The target is a YdhG-like domain-containing protein: MSTTNVKVDEFLEKTQKWQKELQLLRKLVLECGLTEEYKWRQPCYSFQGSNIVLLGNFKDYCSLSFFKGVLLKDDYDIMVSPGKNSQSVKLIKFLSDREIINNENILKTYIYEAIEVEKLGIKVVLEEKENLKLCSELIEALAANKTLKAAFESLTPGRQRGYNLYFSAPKQQKTKIDRIEKYTKRIIDGYGFHDCVCGHSKKMPTCDGSHKYI

The starting design is a 91-residue minibinder: MSLSDLSPREEAAYRVLSRLLGILANPARARRMERKTGQTVEQAKRAVRAFRRRQPEFFEAALRAYRREAGGDEERERGIRELERLLEEER

Predicted structure:
């Protein structure tokens, strides 16, 4: 049953730029038999209590986001990651109602695929950082500074990975060491590399949708 | 039967099966891709069994389409062989 949600009605009434596109996406998603909810100030659609897709209203596009989008086959190559640290969510961006109308069957195929993934109990296996390979310069810095070592080890695995990628990226050892020294105080103070960029990272472990809340 | 003849739900079933059989056909690649895809070979095996058990009609339709598309594709043919081996293990 396609029961509508009054908060989604209000959301769409307030939307100016992408109203037609979002109304088409709403209709399409409801036709696939999902339950309409309102979460994170956005229309959210679930199957038997599990979130499947989210509608997005952004300055330069509107979107259909798939909570387990990484598990979809994406043969039409239309899905993008919301950020480089997203391990699960992928989305489709739209710039016109024509893009939705002309691709209705493709979009329904993606939505039904997401429903099937949920029915089968397939889960996104998040990478745990048990085998995080730190660059040698970072290993040496941690060995030389017990305060830094304790602080770094107290960071979440995602924050540890972010720092390690940044420190490992240069080819020259001097540059790696300079970067580590530059960020030593920040690590000691308990901040991740991306902290405070958008204020969202603490609420989503894969916080890579944080720049999508704008 | 071509993929254009499938309903959206049938195509979705085909796409799910195709992904799972691709994992079974090339475990080394699947292990390299685990960080990107979030799936392991063992999860794929469990999902194939659940798919067949829970939705046998969609599973069979998807498998028929997959077999039709597999002609001359070594990886897809290997996926079918690995599926058959998996189903024999269930008895």
């Amino acid at each position: 049953m396609s029961t509508t949600n009054v908060k989604v009605d209000e959301f769409l009434e307030k939307t100016q730029k992408w109203q037609k596109e979002l109304q088409l996406l709403r209709k399409l998603v409801l036709e696939c038999g999902l339950t309409e909810e309102y979460k994170w100030r956005q229309p959210c659609y679930s199957f038997q209590g599990s979130n499947i897709v989210l509608l997005g209203n952004f300055k330069d596009y509107c979107s259909l986001s798939f909570f387990k989008g990484v598990l979809l086959k994406d043969d039409y190559d239309i899905m993008v990651s919301p950020g480089k640290n997203s391990q699960s969510v992928k989305l489709i961006k739209f710039l016109s109602d024509r893009e939705i109308i002309n691709n209705e069957n493709i979009l329904k195929t993606y939505i039904y695929e997401a429903i099937e993934v949920e029915k089968l109990g397939i889960k996104v296996v998040l990478e745990e950082k048990e085998n995080l390979k730190l660059c040698s310069e970072l290993i040496e810095a941690l060995a030389a500074n017990k305060t830094l070592k304790a602080a770094f080890e107290s960071l979440t695995p995602g924050r540890q990975r972010g720092y390690n990628l940044y420190f490992s990226a240069p080819k020259q050892q001097k540059t790696k060491i300079d970067r580590i020294e530059k960020y030593t105080k920040r690590i000691i103070d308990g901040y991740g590399f991306h902290d405070c960029v958008c204020g969202h990272s603490k609420k989503m472990p894969t916080c890579d949708g944080s720049h999508k809340y704008i | 039967m071509s993929l254009s003849d499938l309903s959206p739900r049938e195509e979705a079933a085909y796409r799910v099966l195709s992904r799972l059989l691709g994992i079974l056909a090339n475990p080394a690649r699947a292990r390299r891709m685990e960080r990107k895809t979030g799936q392991t070979v063992e999860q794929a095996k469990r999902a194939v069994r659940a798919f067949r058990r829970r939705q046998p009609e969609f599973f069979e339709a998807a498998l028929r389409a997959y077999r039709r598309e597999a002609g001359g594709d070594e990886e897809r043919e290997r996926g079918i062989r690995e599926l058959e081996r998996l189903l024999e293990e269930e008895r």

The site is a mostly helical surface bordered by loops. The binder's first helix lies along target residues N105 to E113 and reaches across to L71, K73 and D75. Its third helix and nearby loops meet the target from E116 to V125. All structures and binding outcomes here are computed predictions, not measurements.

The first design combines A12Y and R15Y in the first helix. Binder A12 rests against target Y112 and E113, while R15 touches target K73 and forms salt bridges with D75 and E113. The pair is predicted to weaken binding greatly, and no reliable bound arrangement emerges. A tyrosine may not fit where alanine sits, but the two substitutions cannot be judged separately.

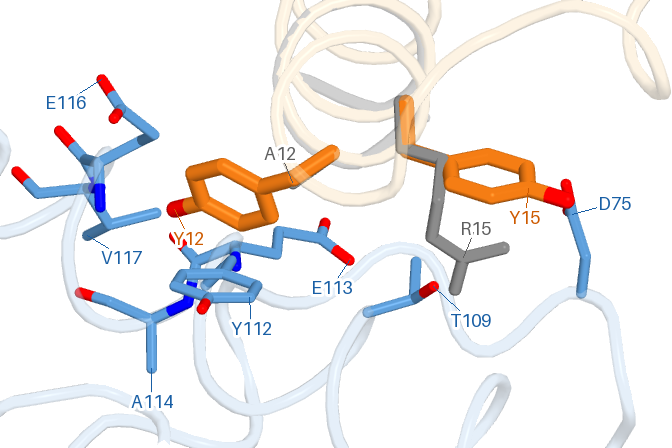
A12Y and R15Y are overlaid on the earlier pose near target D75, Y112 and E113, with old side chains gray, new ones orange and target residues blue. Each close-up shows one of several predicted models, with close polar atoms joined by dashes; only those that persist from model to model count as bonds in the text.

R15F alone replaces the same salt-bridging arginine with an aromatic ring. Predicted binding is about unchanged, so the starting design stays. The phenylalanine lies against target K73, D75, T109 and E113, and binder E11 gains a hydrogen bond to T109. These contacts may offset the lost salt bridges.

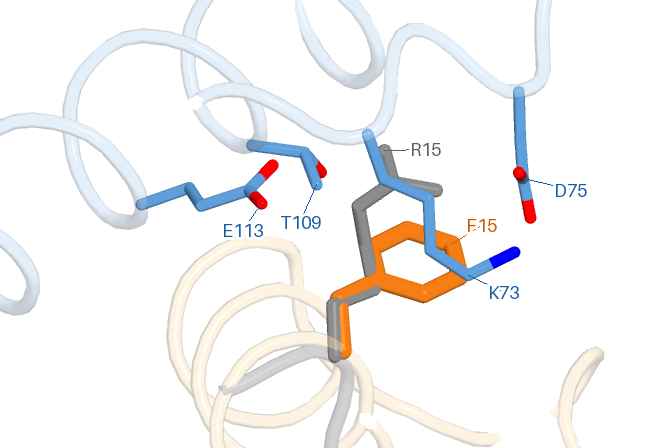
R15F is shown in the new pose with target K73, D75, T109 and E113.

Binder V16, also in the first helix, only grazes target E113, E116, V117 and L120. The substitution V16H is expected to hurt badly. The binder can no longer be placed with confidence, perhaps because this space is too tight for a larger, polar ring.

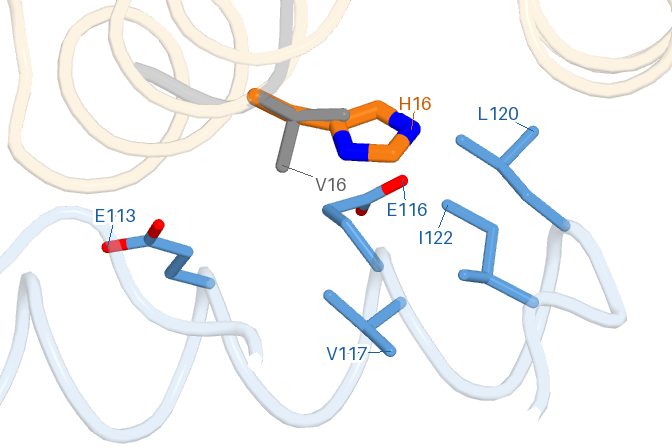
V16H is overlaid on the earlier pose near target E113, E116, V117 and L120.

R15L puts an aliphatic side chain in place of the arginine that pairs with target D75 and E113. It is predicted to strengthen binding and becomes the best design so far. Leucine contacts target K73 and E113. Charged side chains have hydrocarbon stems, and these probably offer a surface that suits a compact nonpolar residue.

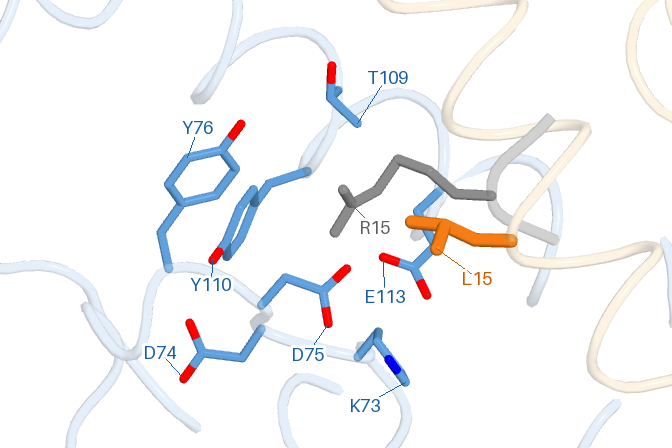
R15L is shown with target K73, D75 and E113.

On this background comes Q55E, in the loop after the third helix, where glutamine hydrogen-bonds to target E116 and K119. The substitution is expected to help and is kept. Glutamate forms a salt bridge with K119, which apparently outweighs having the like charge of E116 nearby. Elsewhere, binder K36 gains a backbone hydrogen bond with target V125, and binder T37 meets target I122.

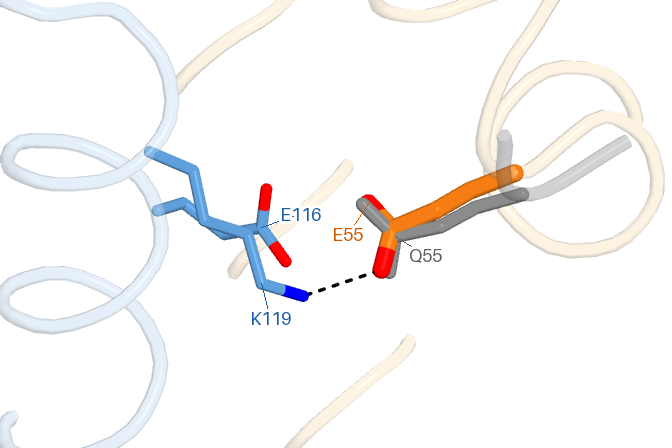
Q55E is shown with target E116 and K119.

P8L and E10Q both lie early in the first helix. Binder P8 touches target N105, K108, T109 and Y112, whereas E10 has no lasting contact. Together they are predicted to strengthen binding, and both pass into the best design so far.

Leucine lies against target N105, K108 and Y112, while Q10 stays out of the interface. The binder shifts, giving its D5 a salt bridge with target K108 and both packing and a hydrogen bond with Y112. The recently gained K36 and T37 contacts disappear, as does one between binder V16 and target L120. Replacing a rigid proline may let the helix settle differently, though a contribution from E10Q cannot be excluded.

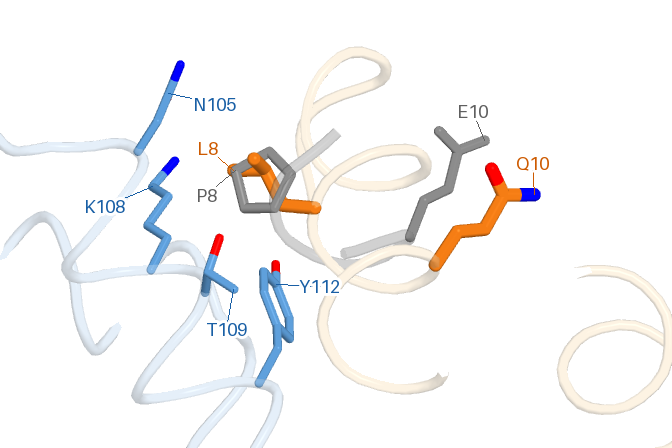
P8L and E10Q are shown with target N105, K108, T109 and Y112.

The next design pairs L15R with F58L. Binder L15 touches target K73 and E113, while F58, in the fourth helix, has no consistent partner. Little change in binding is expected, and neither is kept. Arginine recovers its salt bridges, and L58 brushes target E116. Since leucine outperforms arginine earlier, either F58L compensates or the preference at position 15 depends on the rest of the design.

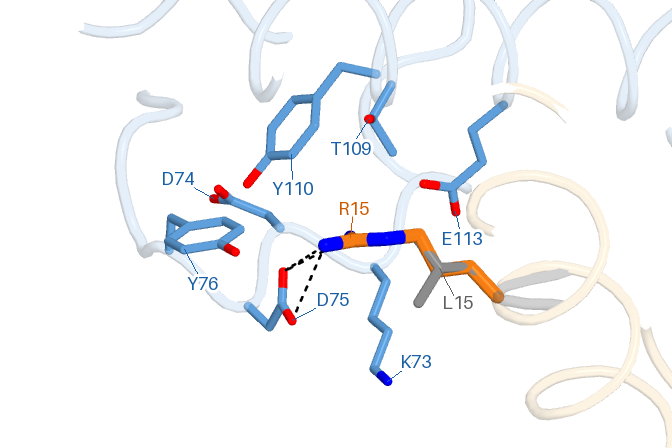
L15R is shown with target K73, D75, T109 and E113.

E55W exchanges the glutamate paired with target K119 for a bulky aromatic residue. This is predicted to weaken binding sharply, leaving no dependable pose. Lost charge, added bulk or both could be responsible.

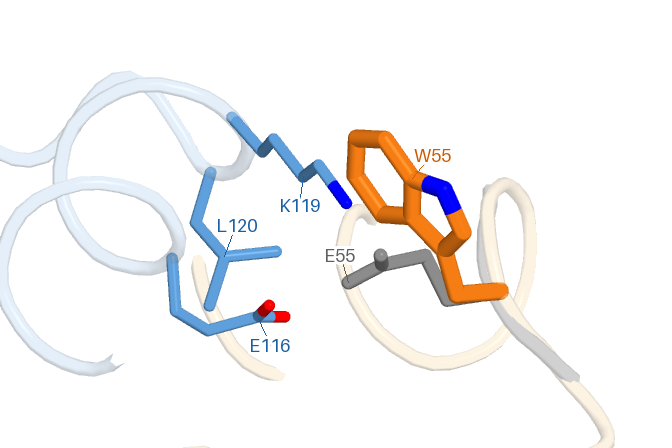
E55W is overlaid on the earlier pose near target E116, K119 and L120.

In the third helix, A47L enlarges a residue that rests on target I122. It is expected to hurt. Leucine still touches I122, but binder T37 loses its contact with target V70 and the backbone hydrogen bond it makes to V125 in the best design so far. Accommodating leucine may disturb that neighbouring patch.

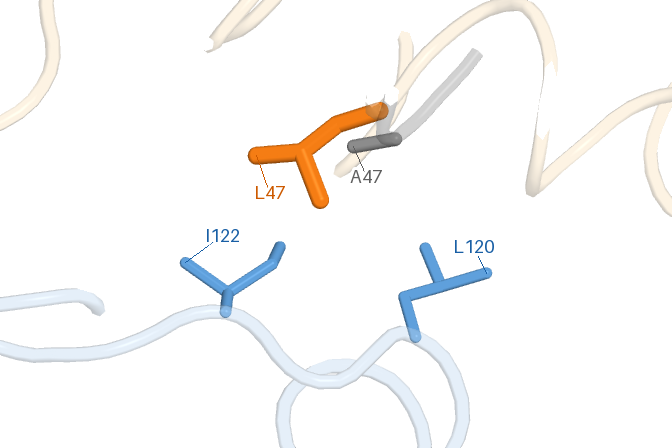
A47L is shown with target L120 and I122.

A50S and E55A alter a third-helix alanine that skims target L120 and the glutamate that pairs with target K119. The design is predicted to weaken binding greatly. Serine keeps the faint L120 contact, but A55 has no stable partner. The missing salt bridge is a plausible cause, although neither substitution is tested alone.

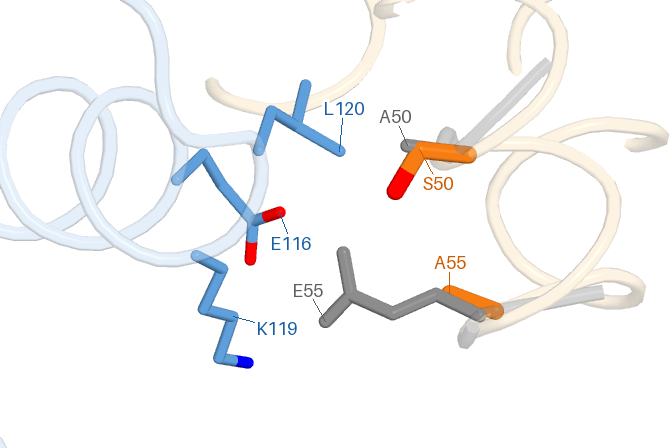
A50S and E55A are shown with target E116, K119 and L120.

R19V comes with K36L. Binder R19, in the first helix, lies against target L71 and hydrogen-bonds to its backbone, while K36, in the second, touches target V70. The combination is expected to hurt considerably. Valine makes no lasting contact, binder L15 loses target K73, and binder T37 trades target V70 and L71 for K123. L36 gains a backbone hydrogen bond with target V125, which probably cannot make up for the losses around L71. Each substitution's share is unknown.

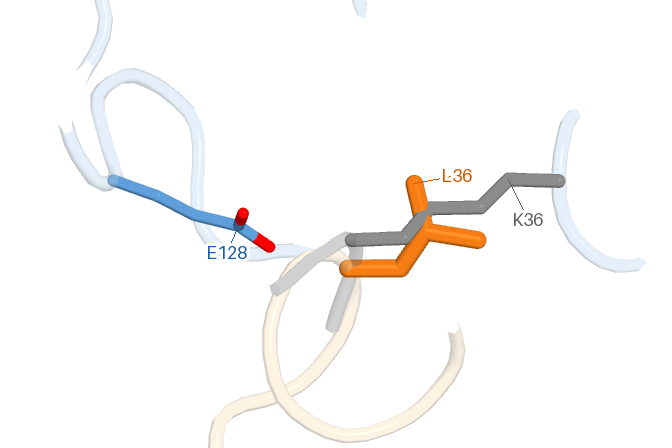
K36L is shown in the new pose with target E128.

With E55L, a nonpolar residue of similar size replaces the partner of target K119. It is predicted to weaken binding severely, and the binder's placement becomes uncertain. Because leucine adds little bulk, the result suggests that charge or polarity matters here.

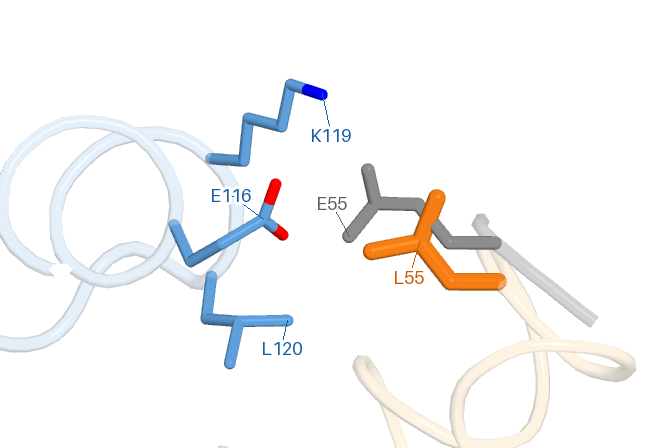
E55L is shown with target E116, K119 and L120.

E11L changes a first-helix glutamate that leans on target T109. Predicted binding stays about level, and the substitution is not adopted. Leucine keeps the T109 contact, so charge seems dispensable at this position. Binder D5 loses its contacts with target K108 and Y112, suggesting that these are not essential either.

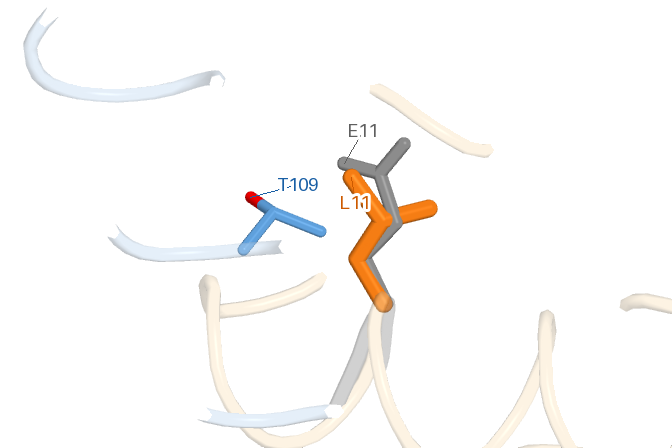
E11L is shown with target T109.

V16Y places a large ring where valine now touches target E116. The substitution is expected to hurt greatly. Tyrosine reaches target V117, L120 and I122, and binder R19 adds contacts with target L72 and K73. However, binder L15 loses target E113, and binder T37 loses target L71 and its backbone bond to V125. As with histidine, the ring may be too large to fit without displacing its neighbours.

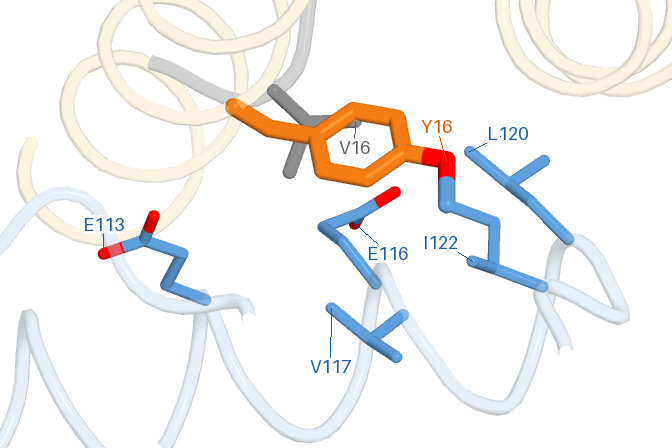
V16Y is shown with target E116, V117, L120 and I122.

L8K is paired with R35E. Binder L8 sits against target N105, K108 and Y112, while R35, in the second helix, has no regular contact. This design is predicted to weaken binding. Lysine touches the same residues, so the contacts alone do not explain the result. A positive charge near K108 may be unfavorable, or the charge reversal at binder position 35 may act indirectly.

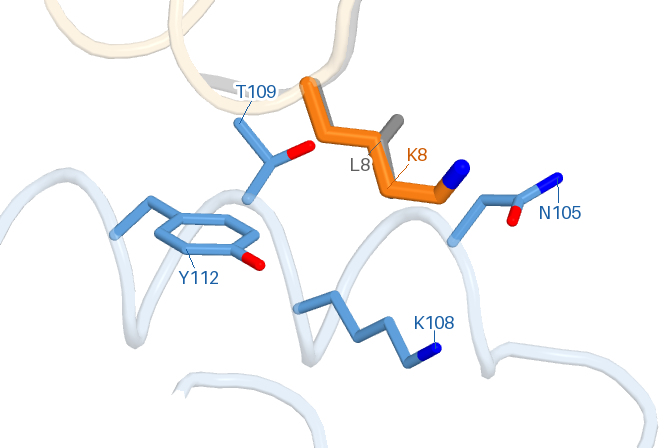
L8K is shown with target N105, K108 and Y112.

R9W replaces a first-helix arginine lying against target Y112. It is expected to hurt. Tryptophan keeps Y112, adds target I115 and K119, and hydrogen-bonds to E116. These gains offer no explanation for the decline, and they show that more contact need not improve predicted binding.

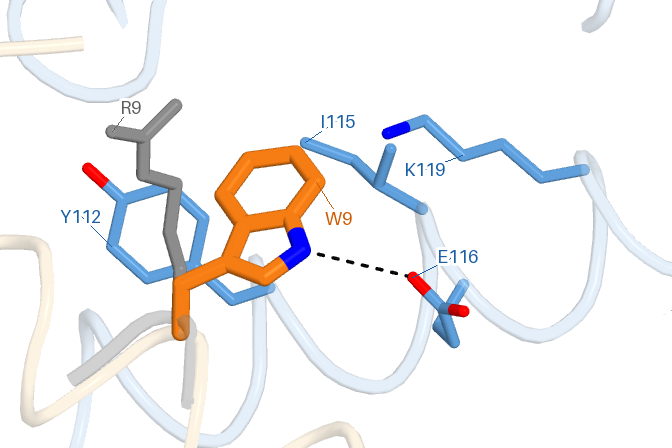
R9W is shown with target Y112, I115, E116 and K119.

A47W puts tryptophan in place of the alanine on target I122. Binding is predicted to remain much the same, so alanine stays. Tryptophan retains I122 and hydrogen-bonds to the backbone of target G121, while binder Q39 bonds to the backbone of target K123. These bonds may repay the cost of extra bulk in a way that leucine does not.

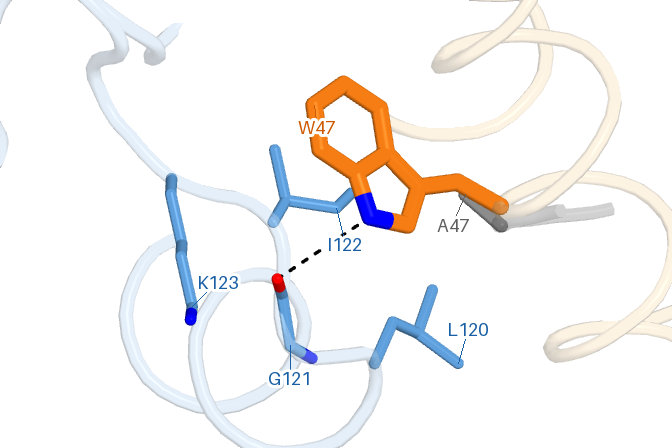
A47W is shown with target G121, I122 and K123.

E11I and E55H replace the glutamates that meet target T109 and K119, respectively. Together they are predicted to weaken binding greatly, and no trustworthy pose results. Given the tolerance for leucine at position 11, the loss of E55 is the likelier cause, though this design does not isolate it.

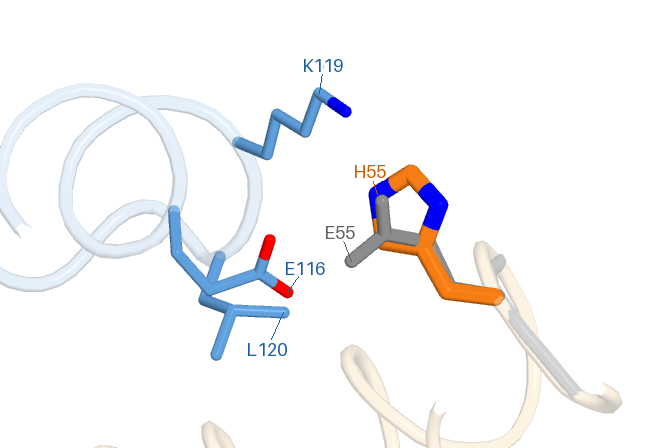
E55H is overlaid on the earlier pose near target E116, K119 and L120.

The best design overall carries P8L, E10Q, R15L and Q55E: MSLSDLSLRQEAAYLVLSRLLGILANPARARRMERKTGQTVEQAKRAVRAFRRREPEFFEAALRAYRREAGGDEERERGIRELERLLEEER

It is predicted to bind far better than the starting design, and its interface is modelled with confidence.

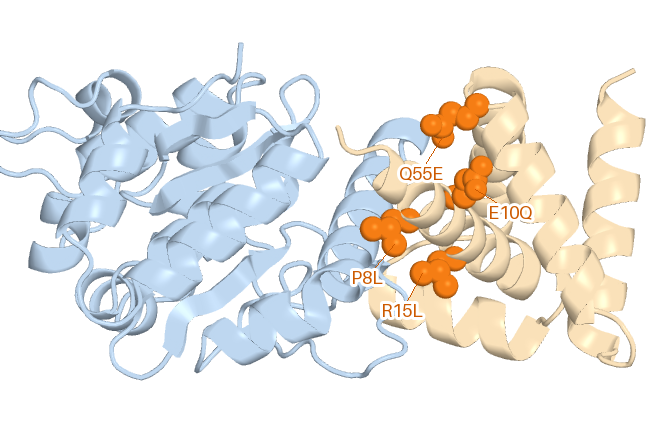
The final complex is shown with the target pale blue, the binder pale orange and side chains that differ from the start as orange spheres.

Against this target, the predictions favor a first helix with moderately sized nonpolar side chains. Binder L8, introduced together with Q10, meets target N105, K108 and Y112, and binder L15 meets target K73 and E113, although its advantage over arginine may depend on context. Binder position 16 favors compact valine over histidine or tyrosine, position 12 is probably best left small, and position 9 favors arginine over tryptophan. Position 11 accepts glutamate or leucine.

Beyond that helix, the clearest predicted preference is for glutamate at binder position 55, paired with target K119. Position 47, over target I122, accepts alanine or tryptophan but does worse with leucine. The predictions also favor preserving the hydrogen bonds from binder R19 and T37 to the target backbone at L71 and V125. The changes to avoid are removing the charge at position 55 and adding bulk that gains local contact at the expense of the surrounding interface.